A minibinder against a Thermoplasmata lipoate–protein ligase

The target was a lipoate–protein ligase from Thermoplasmata, possibly a single domain of it: MKVKNGILRGSLKVKGGKLIKCMIKLKEGKIKEIKISGDFFMHPEEKIEGLEKALKGVEFEKESIEEKLNEILRDVELVGIDKEDFINVIFSASPVNSNFS

The starting binder had this sequence: GVEKEVKNVVERFLIRNFKRNGYEKDEDTTPPDDEEAEAQAKIIIRNVKSKASEKELLKLAIKHIKEFFKSLQ

All structures and outcomes described here were computed, and none was measured in a binding experiment.

The first variant carried E24L, replacing a binder loop glutamate that had no stable contact with the target. It scored level with the starting design, which remained the baseline. The leucine lay against target G38 and D39, but binder Y23 left G38, so one contact may simply have offset another.

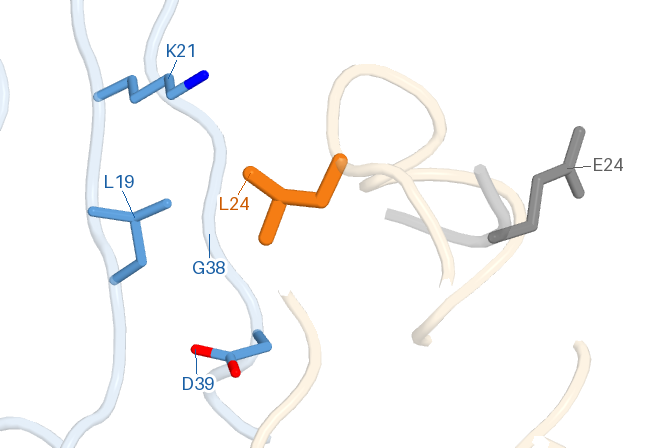
E24L near target G38 and D39, with the old binder overlaid on the new pose, the old side chain gray, the new one orange and target residues blue. Only one of the repeated predictions is pictured each time, with dashes for its possible hydrogen bonds; the text counts only contacts that most of the models share.

F13M changed a phenylalanine in the binder's first helix that rested on target F41 and H43. The variant was a better predicted binder and became the baseline. Methionine kept only the H43 contact, while binder E27 gained a salt bridge to target K21. A flexible side chain may have fitted beside the histidine more easily than a rigid ring.

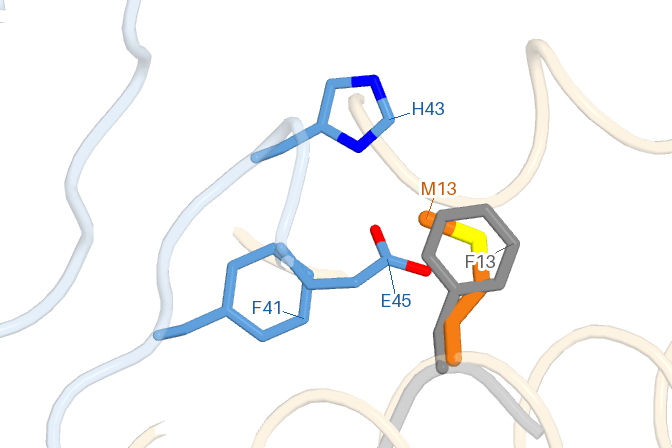
F13M with target F41, H43 and E45.

F18V+T29S altered a first-helix residue with no lasting target contact and a loop threonine that grazed target D39. The pair scored above the baseline and was carried forward. The serine hydrogen-bonded to D39, and V18 made no steady contact. Binder D26 engaged target L19 and took over K21 from E27, and the backbone of binder P31 bonded to target K18. A better-seated loop is a plausible cause, although neither substitution was tested alone.

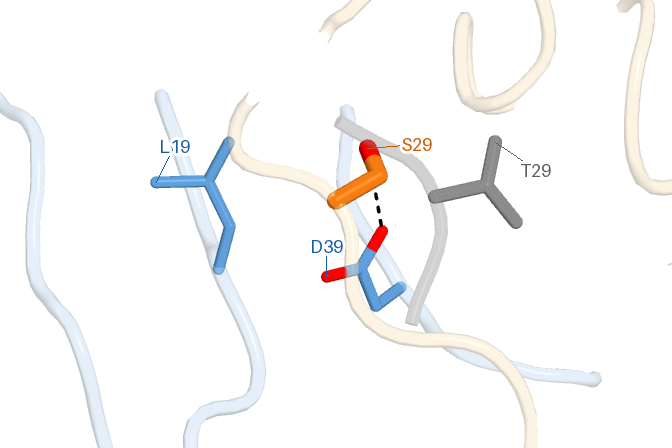
T29S with target L19 and D39.

In T30G+E35D, the loop threonine had hydrogen-bonded to the backbone of target G17 and, through its own backbone, to target K18 and D39; E35, in the second helix, had no steady partner. The variant was a far poorer predicted binder. Glycine kept the backbone bonds but lost the one to G17, D35 remained unengaged, and binder D26 and R16 lost their salt bridges. Despite new salt bridges elsewhere, the loop probably missed the threonine's anchoring hydroxyl.

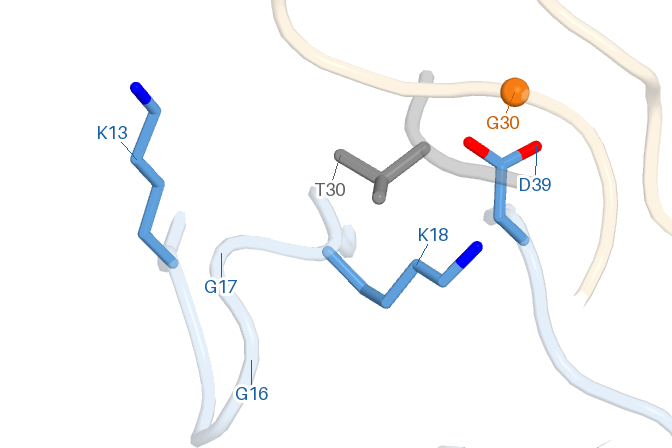
T30G with target G17, K18 and D39.

N21W+D26E replaced a first-helix asparagine hydrogen-bonded to the backbone of target G38 and F40, and the loop aspartate touching target L19 and K21. It scored below the baseline. Tryptophan spread across target I36, S37, F40, M42 and I48 but made neither bond, while E26 kept only the K21 salt bridge. Wider packing apparently did not make up for lost hydrogen bonds, which included those from binder S29 to D39 and T30 to G17.

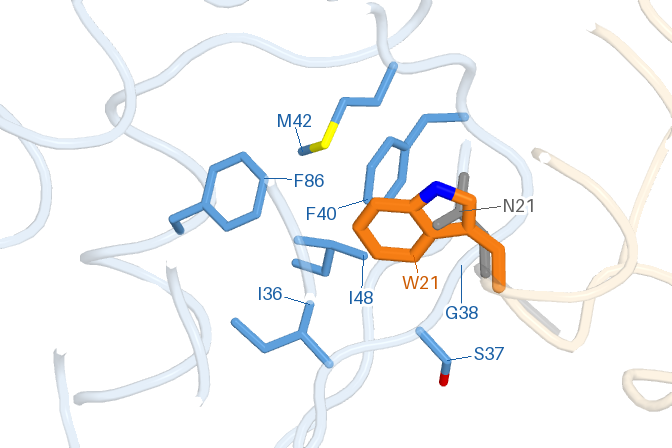
N21W with target I36, G38, F40, M42 and I48.

Next came R20E+Q40L. Binder R20, in the first helix, lay on target I48 and formed a salt bridge with E49; Q40, in the second, touched target F41 and V79. The combination was expected to reduce affinity. Leucine retained both of glutamine's partners, but E20 had no stable contact. Placing a negative charge opposite an acidic target helix was the likelier fault.

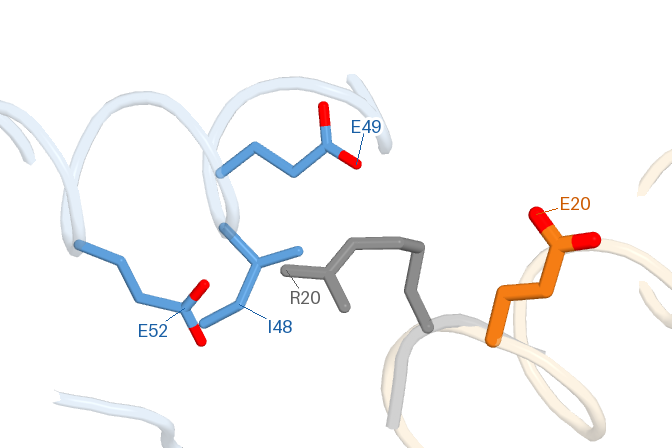
R20E with target I48, E49 and E52.

T30W exchanged the loop threonine bonded to target G17, K18 and D39 for tryptophan. This single substitution scored far below the baseline. The ring lay on G17 and K18 and the backbone bonds survived, but the G17 hydrogen bond vanished, along with the contacts of binder D26 and the R16 salt bridge. The site seemed to need a small hydrogen-bonding side chain, for which bulk was no substitute.

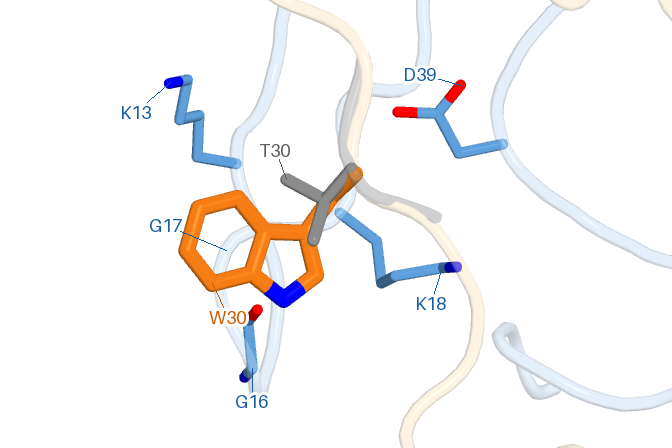
T30W with target G16, G17, K18 and D39.

R20E+P31K combined reversal of the charge facing target E49 with replacement of the loop proline whose backbone bonded to target K18. The result was a poorer predicted binder. K31 preserved that bond, whereas E20 touched target E45 and sat close to E49. Repulsion between carboxylates was a likely cause, though losing proline's rigidity may have contributed.

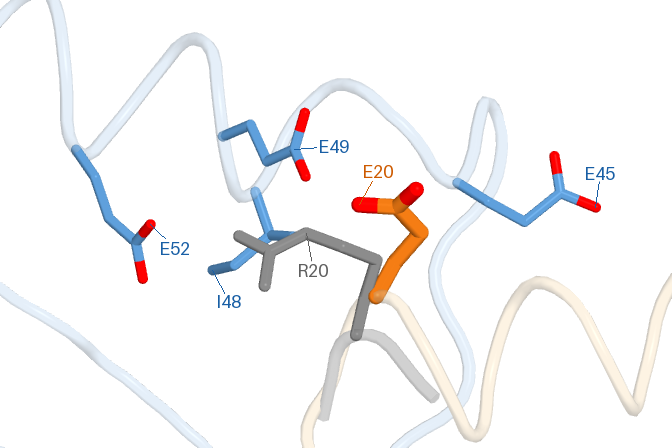
R20E with target E45, I48 and E49.

P31E+E36D changed the same proline and shortened a second-helix glutamate that paired with target K18 and rested on V79. It fell below the baseline in score. D36 held both contacts, but E31 only brushed K18, and the backbone bonds from binder positions 30 and 31 to that lysine were gone. The loop may have slipped without its proline.

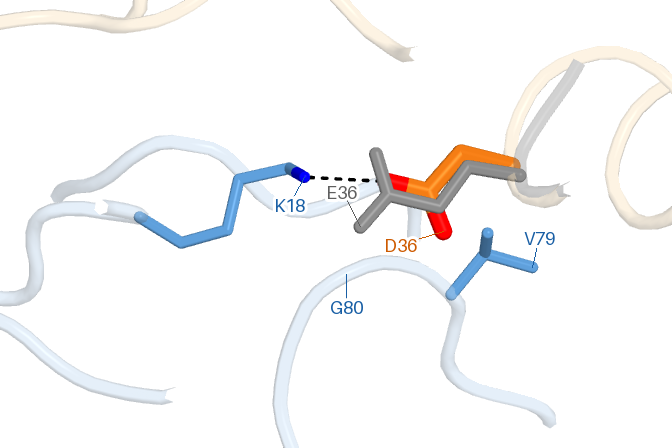
E36D with target K18, V79 and G80.

In N17F+D26Q, the first-helix asparagine had touched target F41 and bonded to the backbone of M42, and the aspartate had contacted target L19 and K21. Predicted affinity dropped. Phenylalanine reached target F40, F41, M42, E45 and I48, but the M42 bond disappeared, as did both hydrogen bonds of binder N21. The neutral Q26 lost its hold on the target. Again, added nonpolar contact seemed a poor exchange for specific polar pairings.

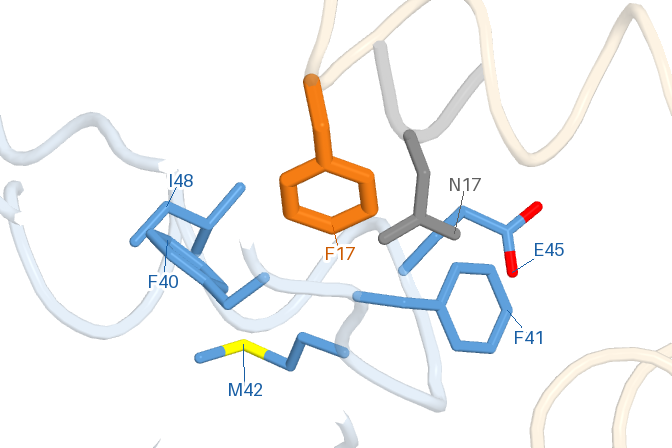
N17F with target F40, F41, M42, E45 and I48.

S29T+R46K made two conservative changes, at the serine bonded to target D39 and at a second-helix arginine paired with target E77. The baseline scored above this variant. Lysine maintained the salt bridge, but threonine touched D39 without bonding to it, and binder D26 left target L19. The extra methyl group may have kept the hydroxyl from its best orientation.

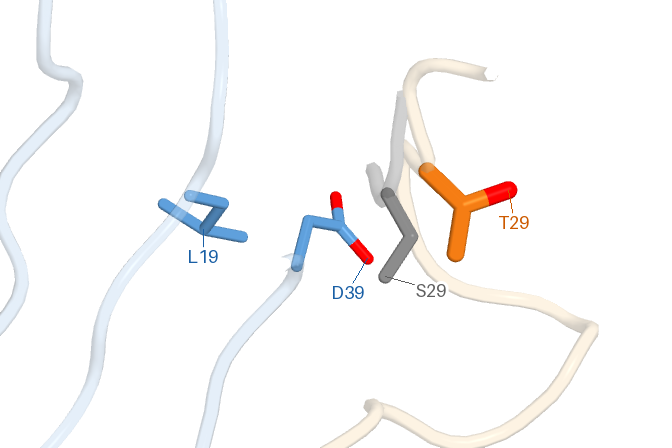
S29T with target L19 and D39.

E24L+E56V removed two glutamates without steady target contacts, one in the loop and one in the third helix. It was expected to enhance affinity and became the baseline. L24 lay on target D39, and V56 made no steady contact. Binder M13, N21 and Y23 gained packing on target F41, I48 and F40, respectively, although R16 lost its salt bridge to target E45. Since E24L alone had been neutral in an earlier background, the gain may have depended on E56V or on the intervening substitutions.

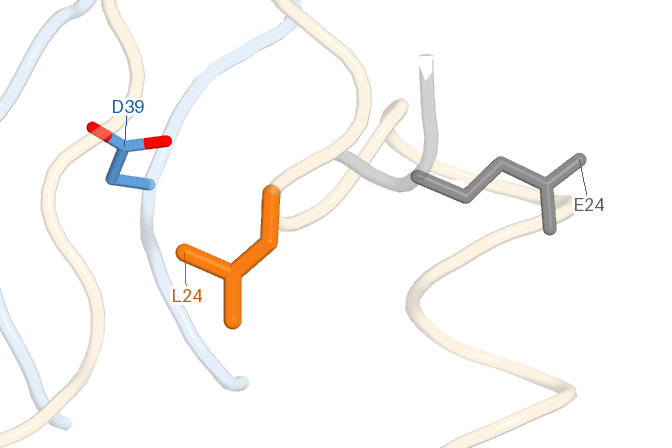
E24L beside target D39, with the old binder overlaid on the new pose.

S29H put histidine in place of the serine hydrogen-bonded to target D39. It was a much poorer predicted binder. Histidine scarcely reached D39, and the packing just gained by binder M13, N21 and Y23 was lost. The ring was probably too large to reproduce serine's bond, disturbing the fit beyond the loop.

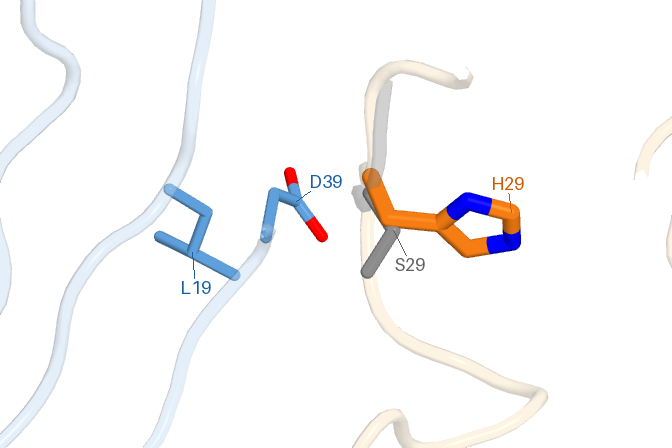
S29H with target L19 and D39.

L14F+R20H altered two first-helix residues: the leucine on target F41, and the arginine that now lay along target E45, E46 and E49, with a salt bridge to E49. The score was far below the baseline's. F14 still touched F41, and H20 kept the same neighbours but formed only a hydrogen bond to E49. Binder R16 gained salt bridges to E45 and E46. Lost charge at position 20 or crowding at 14 could have been responsible, but the contacts did not explain so large a fall.

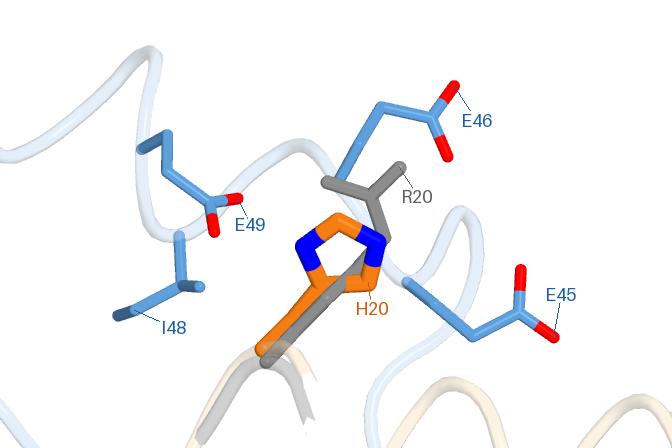
R20H with target E45, E46 and E49.

D33N+Q40I replaced a loop aspartate lacking a stable partner and the glutamine against target F41 and V79. This better predicted binder was adopted as the baseline. Isoleucine kept both contacts, N33 grazed target K18, and binder Y23 and T30 gained packing on F41 and K18, respectively. A nonpolar side chain plausibly suited the F41 and V79 surface, although D33N may have shared in the gain.

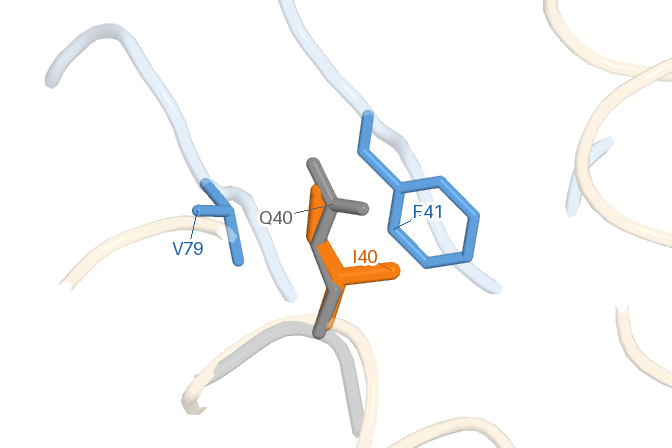
Q40I with target F41 and V79.

R16K+A39L changed a first-helix arginine resting on target E45 and a second-helix alanine on target V79. Predicted affinity was essentially unchanged, and the baseline stayed. Each new residue kept its predecessor's contact, suggesting some tolerance at both sites.

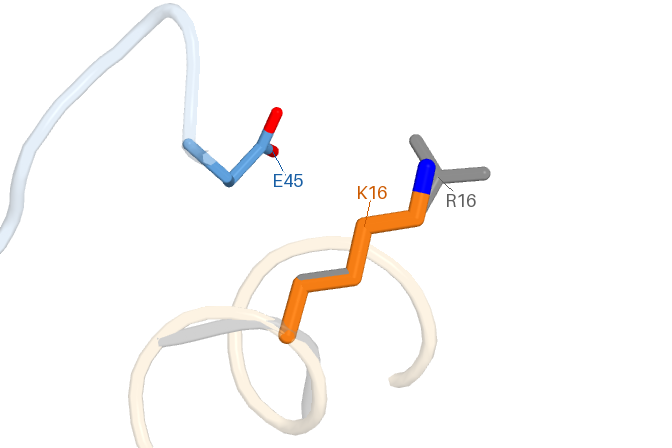
R16K with target E45.

L24K+P31M substituted the loop leucine on target D39 and the proline bonded to target K18. The variant scored below the baseline. M31 retained the backbone bond, but K24 only skimmed target S37 and D39, forming no salt bridge, and binder M13 and N21 lost packing. A nearby opposite charge was apparently not enough, and removing proline may again have loosened the loop.

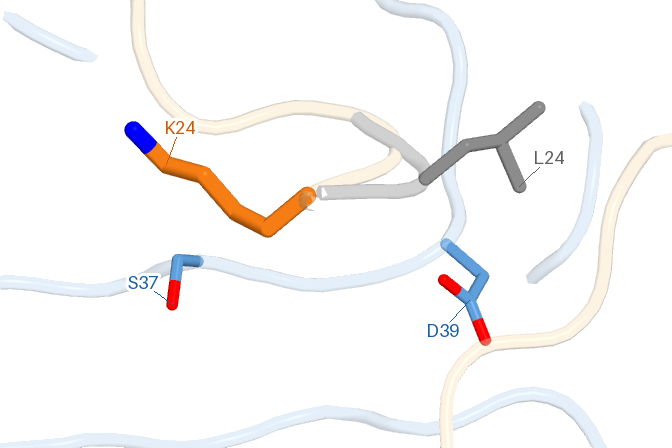
L24K with target S37 and D39.

I43F enlarged a second-helix residue in contact with target F41, H43 and E77. It was expected to reduce affinity sharply. The ring touched V79 instead of H43, and binder I44 came away from F41. Phenylalanine probably did not fit the space that isoleucine had filled.

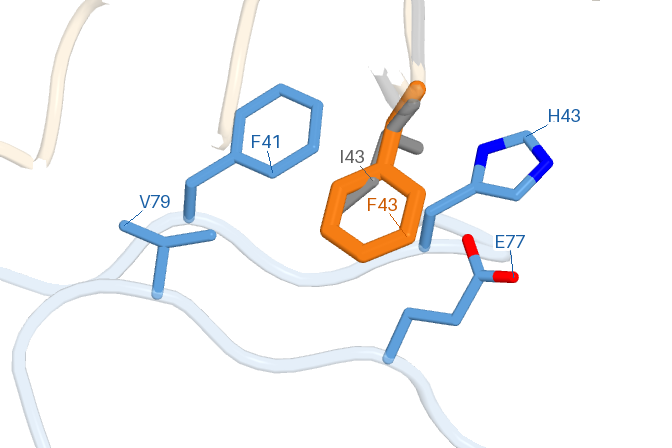
I43F with target F41, H43, E77 and V79.

M13R+T30I replaced the methionine on target F41 and H43 and the threonine anchored at target G17, K18 and D39. It was a poorer predicted binder. Arginine bonded to H43 and paired with target E45 but left F41. Isoleucine kept the backbone bonds yet could not hydrogen-bond to G17, and binder N21, Y23 and L24 each lost a contact. The new polar pairings seemingly failed to offset these losses.

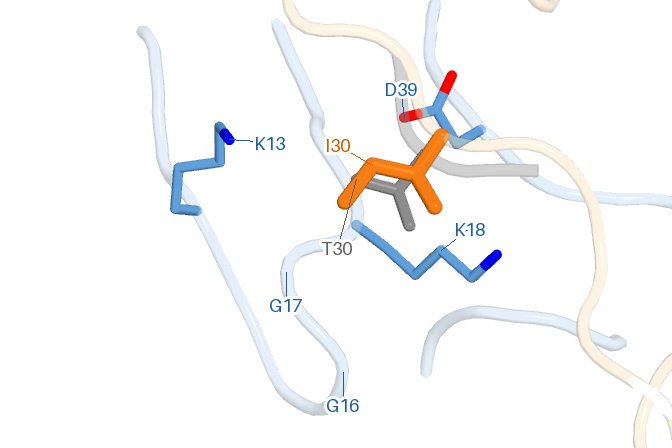
T30I with target G17, K18 and D39.

The best design overall carried F13M+F18V+E24L+T29S+D33N+Q40I+E56V and scored far above the starting binder, with a confidently predicted interface: GVEKEVKNVVERMLIRNVKRNGYLKDEDSTPPNDEEAEAIAKIIIRNVKSKASEKVLLKLAIKHIKEFFKSLQ

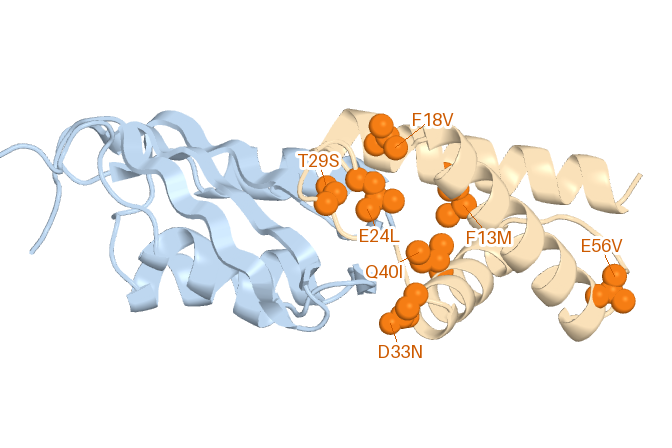
The final complex, with the target pale blue, the binder pale orange and side chains that differ from the start as orange spheres.

The predictions favored medium-sized aliphatic side chains around target F41, H43 and V79, supplied by binder M13, L14, I40, I43 and I44. Aromatic rings were disfavored at binder positions 13 and 43, and possibly at 14. Along the target backbone from G38 to M42, the preferred designs kept the hydrogen-bonding asparagines N17 and N21 rather than large hydrophobes.

In the binder loop, the predictions favored small hydroxyl side chains: serine at 29 for target D39 and threonine at 30 for target G17. Enlarging either, or removing the hydroxyl, accompanied poorer scores, as did every replacement of P31, always tested with a second change. The best design also matched charges, pairing binder R20, R46, D26 and E36 with target E49, E77, K21 and K18, respectively, and an acid at position 20 was disfavored. Overall, the modelled target rewarded close fit and well-placed hydrogen bonds more than added bulk.